# Minibinder variants against a rhodanese domain-containing protein

The target is a rhodanese domain-containing protein. Its site spans helices and loops and mixes charged, polar and nonpolar side chains.

Target sequence: MKKILLLGAVCCMLSADVKTVNISPDEIKKYDQIIDIRTPSEWQETGVIAGAKTITFNPNDKSAFLEELSKAVDIKKPIALVCRSGRRSTAAAAAIDSSDLKIINLDGGMSSLIEQGYKTTPYKK

Starting minibinder, 63 residues: QKLTEKDWDIIDQIAIELGDWHIDPLMDIMKRIKKENPNLSQRELYEKTRAEWKKYLEEKAKQ

Predicted starting complex, target first:
Amino acid sequence: MKKILLLGAVCCMLSADVKTVNISPDEIKKYDQIIDIRTPSEWQETGVIAGAKTITFNPNDKSAFLEELSKAVDIKKPIALVCRSGRRSTAAAAAIDSSDLKIINLDGGMSSLIEQGYKTTPYKK
Amino acid sequence: QKLTEKDWDIIDQIAIELGDWHIDPLMDIMKRIKKENPNLSQRELYEKTRAEWKKYLEEKAKQ
């Protein structure tokens, strides 16, 4: 069929979308690049996952987050996002989703992880 | 003056609705509202906190 096509038909090349998994002490062991996107007060209150990077996500300044992220991680490897309950990390993952990133959304957040008995690492400013 | 889990659910909801997630000032706003109004229902706490957060963000945008 030589007839065109189709106008406006951009190749629907959706990258693999954000992968959402339930957070657990065993699940976080699968990832060496975990980003805690909460705020400094939240990190100080609960502690953080051992080895996690602490980078606050604000949707009003997505480019600043991506700049910090590119300095903190290897963007070719999976990047796991965690927040307090999963609400912010779900929205953040959707906001930064692209074909160049492999994003894991750790649903349930730090609240669920701690309730499951994970012992956090103290956050030092 | 620690925030309950229901208080944190309200904070997360307000942050997402209004699109600014530097939520430390939002937590401070809610703590003050609870101290000044100890008998608010959850709905009243949500409404007052959201209104003040909106004003805070409007003032921040002027800077």

The target's helices contribute S41, E42, E45, R87, R88, A91, A92 and S111 to the site, and its loops contribute T39, F57, N58, P59, N60, R84 and S85. Every structure and outcome here is computed, and none comes from a measurement. Each candidate makes one binder mutation in the running best, initially the starting design.

## 1. D24M

The predicted annotation for D24M is strongly affinity-reducing. Binder D24, in helix 2, hydrogen-bonds to target T39 and S41. Methionine is a poor partner for these hydroxyls, which may explain why the variant cannot be placed reliably. The starting design stays.

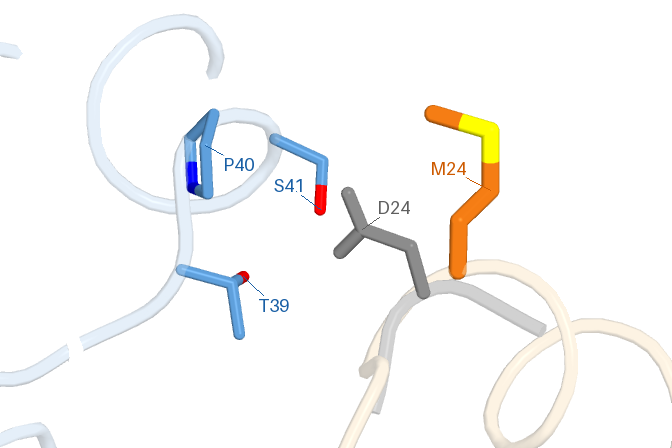
D24M beside target T39, P40 and S41, with the old side chain gray, the new one orange and target residues blue. In every panel, a dashed line is a polar contact in that particular model; only those that persist from model to model count as bonds in the text.

## 2. D20H

The D20H variant's predicted binding underperforms the running best. Binder loop residue D20 hydrogen-bonds to target N58 and N60, whereas histidine leaves the binding mode uncertain. A compact carboxylate probably suits these amides better than a bulkier ring. D20 is kept.

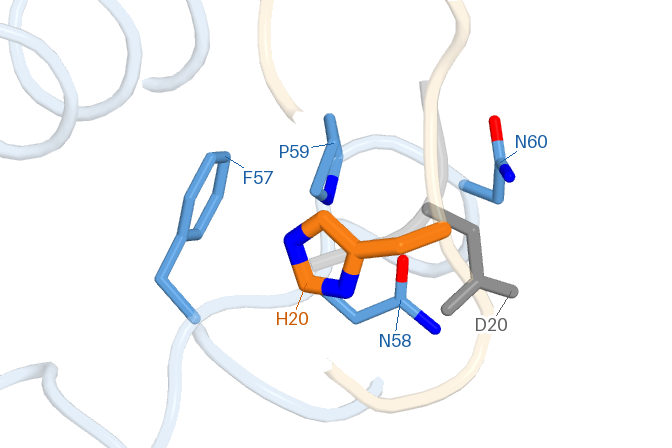
D20H beside target F57, N58, P59 and N60.

## 3. Q13N

The binder with Q13N is a stronger predicted hit than the running best. Either amide at this helix 1 position only grazes target R87, so direct contact does not explain the gain. It may come from elsewhere: binder D9 and D12 gain salt bridges to target R84, and binder D24 gains a hydrogen bond to the backbone of target S41. Q13N is carried forward.

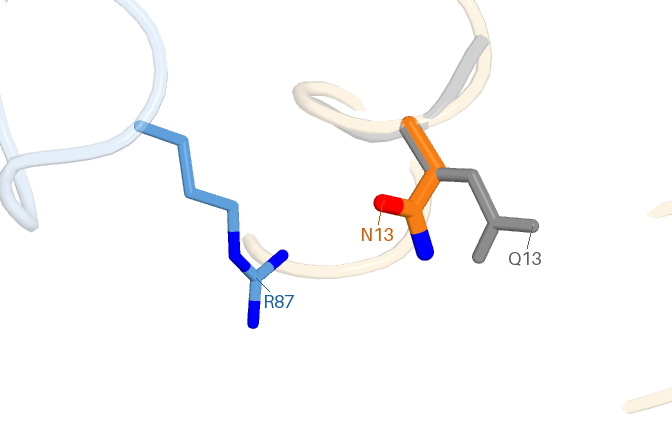
Q13N beside target R87.

## 4. W8R

Variant W8R is modelled as a greatly improved binder. In helix 1, binder W8 rests against target E42 and R84. Arginine still lies against R84, adds a backbone hydrogen bond with it and forms a salt bridge with target E45. Binder W21 also regains contact with target A92. Arginine's long stem plausibly preserves packing while its charged tip suits the nearby acids. W8R joins the running best.

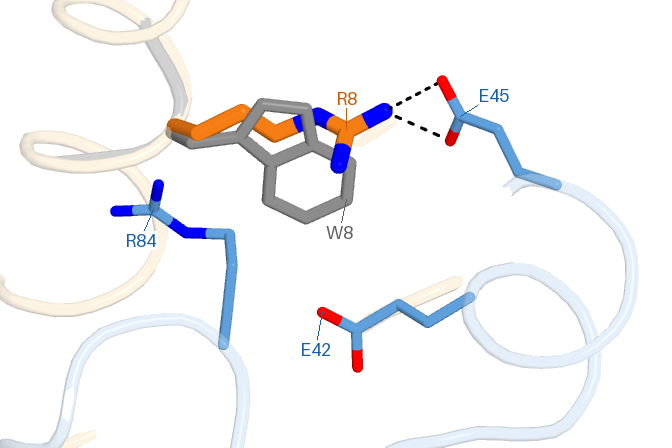
W8R beside target E42, E45 and R84.

## 5. H22T

Weaker binding is computed for H22T. Binder loop residue H22 sits against target T56 and N58 and hydrogen-bonds to N58. Threonine hardly reaches N58, suggesting that it is too short to replace the ring. H22 stays.

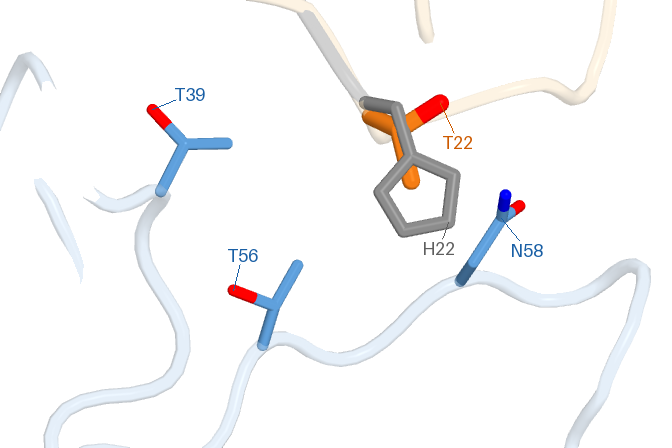
H22T beside target T39, T56 and N58.

## 6. I16Y

When I16Y is applied, binding is expected to weaken sharply. Binder I16, in helix 1, nestles against target R87 and R88, while tyrosine only brushes R87. Despite new contacts elsewhere, binder R8 and D12 lose their respective salt bridges to target E45 and R88, and binder W21 leaves target F57. The larger ring appears to shift the interface. I16 is retained.

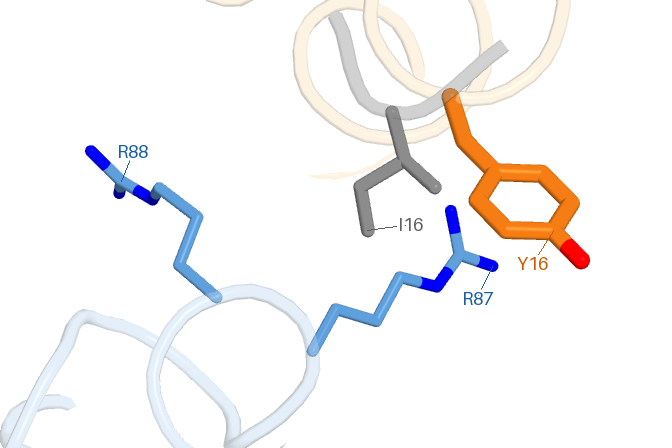
I16Y beside target R87 and R88.

## 7. R8D

The predicted annotation for R8D is strongly affinity-reducing. Binder R8's salt bridge to target E45 disappears. The aspartate instead pairs with target R84 and hydrogen-bonds to target S111, while binder E5 loses those same interactions and binder D9 loses its bridge to R84. Another acid in helix 1 seems to compete with its neighbours for partners. R8 stays.

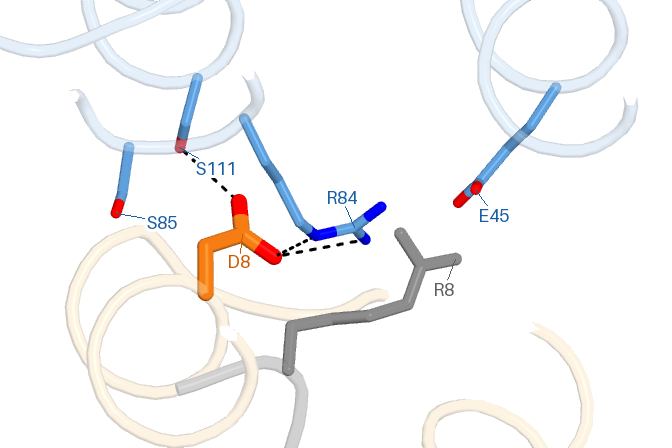
R8D beside target E45, R84, S85 and S111.

## 8. D24V

The D24V variant's predicted binding falls far below the running best. Binder D24 hydrogen-bonds to target T39 and S41, including the S41 backbone. Valine's branched, nonpolar side chain cannot make these bonds, a likely reason that no dependable complex emerges. The mutation is dropped.

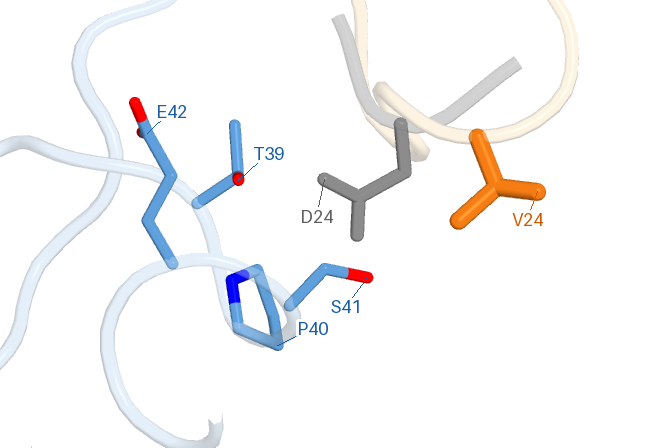
D24V beside target T39, P40, S41 and E42.

## 9. E5D

The binder with E5D is predicted to be a hit comparable to the running best. Binder E5, in helix 1, forms a salt bridge with target R84 and a hydrogen bond with target S111. The shorter aspartate scarcely reaches R84. These contacts seem dispensable, perhaps because binder D9 and D12 also engage that arginine. The running best keeps E5.

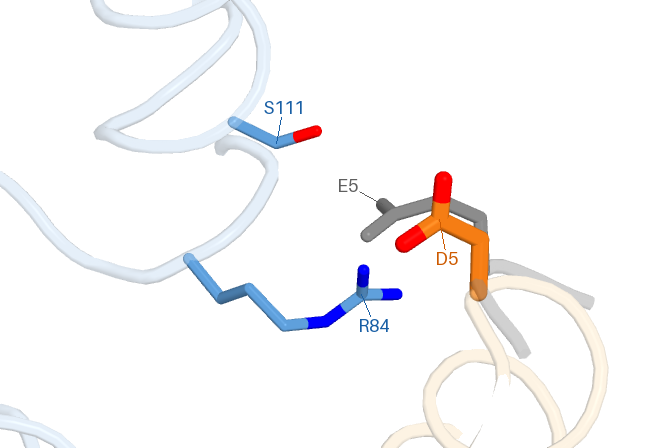
E5D beside target R84 and S111.

## 10. D12N

Variant D12N is modelled as a severely compromised binder. Binder D12, in helix 1, forms salt bridges with target R84 and R88 and hydrogen-bonds to target S85, though it lies near the like charge of target E42. Asparagine is similar in size but neutral, and gives no trustworthy placement. This suggests that the charge is worth much more than any repulsion it causes. D12 stays.

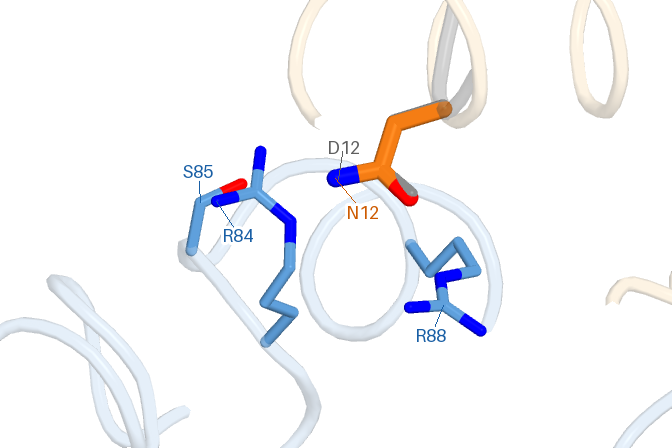
D12N, with the variant laid onto the earlier design's pose, beside target R84, S85 and R88.

## 11. D24Y

Much weaker binding is computed for D24Y. The binder aspartate that bonds to target T39 and S41 gives way to a large ring, and the binder's position becomes uncertain. Tyrosine's hydroxyl probably sits too far from the backbone to reproduce those bonds. The running best is unchanged.

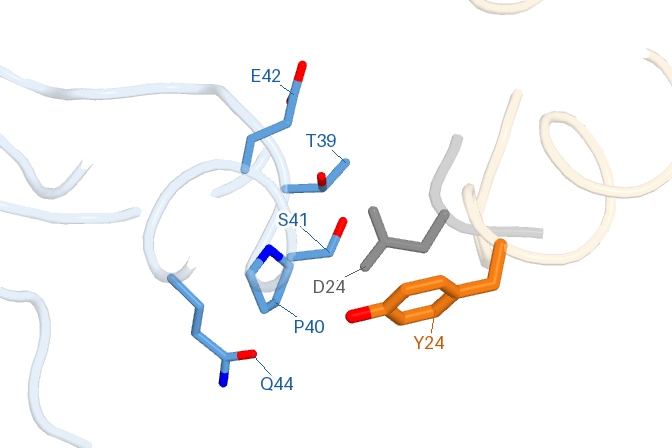
D24Y beside target T39, P40, S41, E42 and Q44.

## 12. N13D

When N13D is applied, binding is expected to remain about the same. In the running best, binder N13 now hydrogen-bonds to target R87, and aspartate turns this into a salt bridge. Some packing is gained elsewhere, but binder D12 and W21 lose their respective hydrogen bonds with target S85 and N58. The changes may cancel out. N13 is kept.

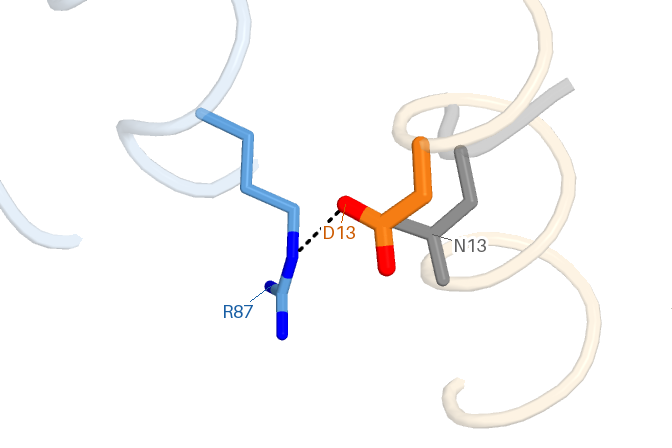
N13D beside target R87.

## 13. D24S

The predicted annotation for D24S is strongly affinity-reducing. Serine is small and polar, yet substituting it for binder D24 leaves no convincing bound arrangement. Together with methionine, valine and tyrosine, it suggests that bonding to target T39 and S41 depends on aspartate's reach, its charge or both. D24 stays.

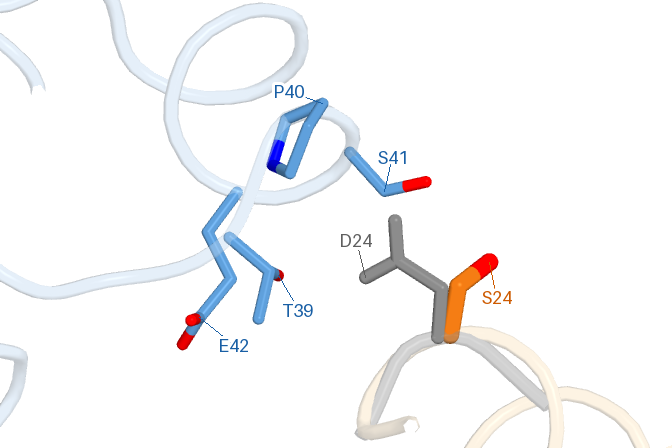
D24S, with the variant laid onto the earlier design's pose, beside target T39, P40, S41 and E42.

## 14. W21E

The W21E variant's predicted binding greatly underperforms the running best. Binder loop residue W21 lies against target F57, P59, R88, A91 and A92, with a backbone hydrogen bond to target N58. Glutamate contacts target T56 instead, and binder H22 loses its hold on N58. A smaller, charged side chain presumably cannot cover this largely nonpolar patch. W21 is retained.

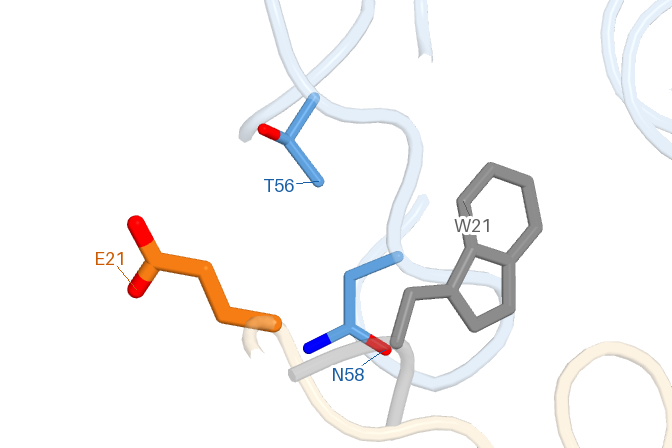
W21E, with the old binder laid onto the new pose, beside target T56 and N58.

## 15. I23K

The binder with I23K is a far weaker predicted hit than the running best. Binder I23, in helix 2, only skims target T39, E42 and R88, yet the lysine variant cannot be positioned with certainty. Such light contacts do not explain the drop, though a partly buried positive charge near target R88 could be costly. The mutation is dropped.

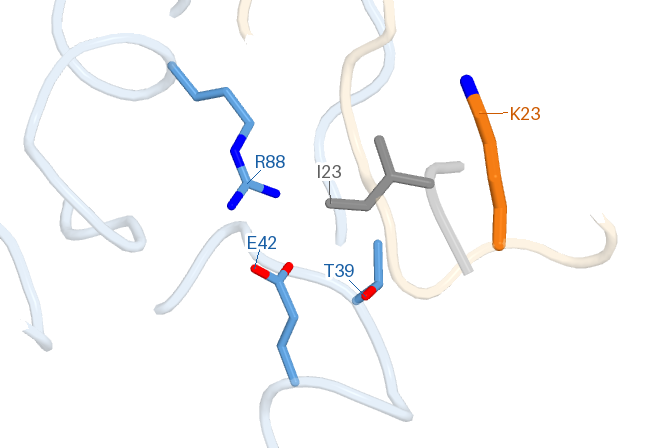
I23K, with the variant laid onto the earlier design's pose, beside target T39, E42 and R88.

## 16. I23L

Variant I23L is modelled as an improved binder. Leucine settles against target T39, which binder I23 only skims, so branching farther from the backbone seems to fit better. Binder D12 also no longer lies close to the like charge of target E42. These changes apparently outweigh some lost contact between the binder loop and target N58. I23L is carried forward.

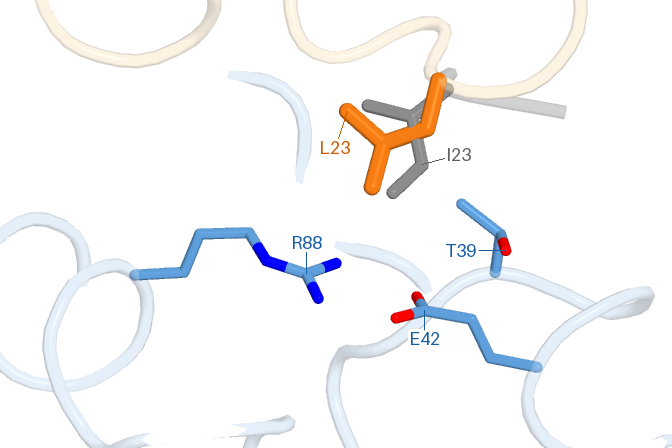
I23L beside target T39, E42 and R88.

## 17. N13R

Essentially unaltered binding is computed for N13R. Binder N13's hydrogen bond to target R87 is lost and the new arginine finds no lasting partner, while binder D12 gains packing against R87. That hydrogen bond seems to be minor or easily compensated. N13 stays.

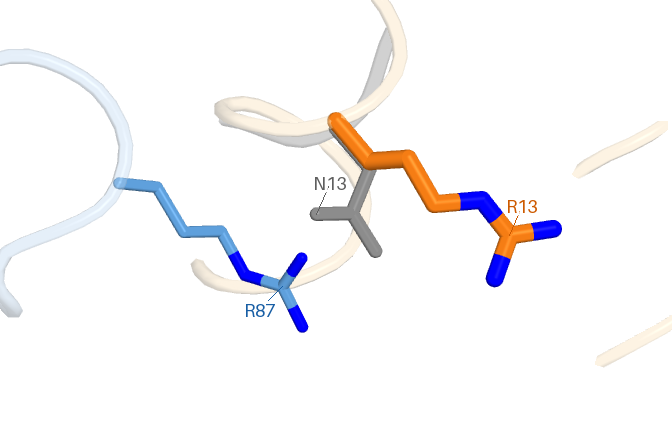
N13R beside target R87.

## The overall best

The best design carries W8R+Q13N+I23L. It is predicted to bind far better than the start, and its interface is modelled with confidence.

Final sequence: QKLTEKDRDIIDNIAIELGDWHLDPLMDIMKRIKKENPNLSQRELYEKTRAEWKKYLEEKAKQ

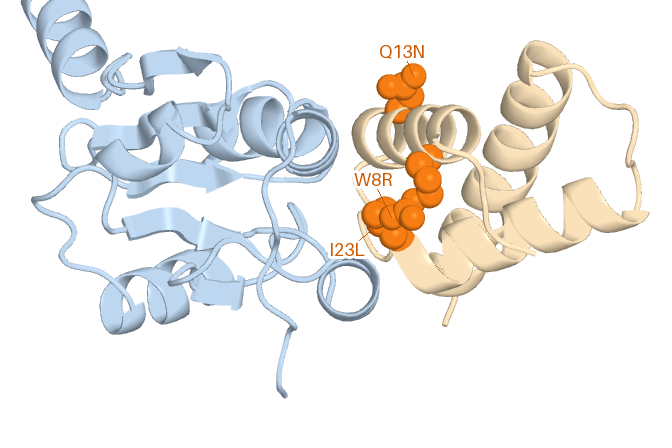
The whole final complex, with the target pale blue, the binder pale orange and the side chains of W8R+Q13N+I23L as orange spheres.

## What this target wants from a binder

Along binder helix 1, the predictions favor complementary charges. An acid at position 12 pairs with target R84 and R88, while arginine at position 8 reaches target E42 and E45 in the final design. Binder E5 and D9 also engage target R84, and binder I16 supplies aliphatic packing against target R87 and R88. Position 5 tolerates aspartate. At position 13, asparagine ranks above glutamine, but aspartate and arginine do about as well as asparagine.

In the binder loop, the predictions favor tryptophan at position 21 to cover target F57, P59, R88, A91 and A92. Aspartate at 20 and histidine at 22 flank it, hydrogen-bonding to target N60 and N58 respectively. In helix 2, they favor leucine at 23 against target T39 and aspartate at 24 bonding to target S41.

The largest predicted penalties mark what to avoid in the binder: an acid at 8 or 21, a neutral amide at 12, tyrosine at 16, lysine at 23, and every tested replacement of D24. Histidine at 20 and threonine at 22 carry smaller but clear predicted costs.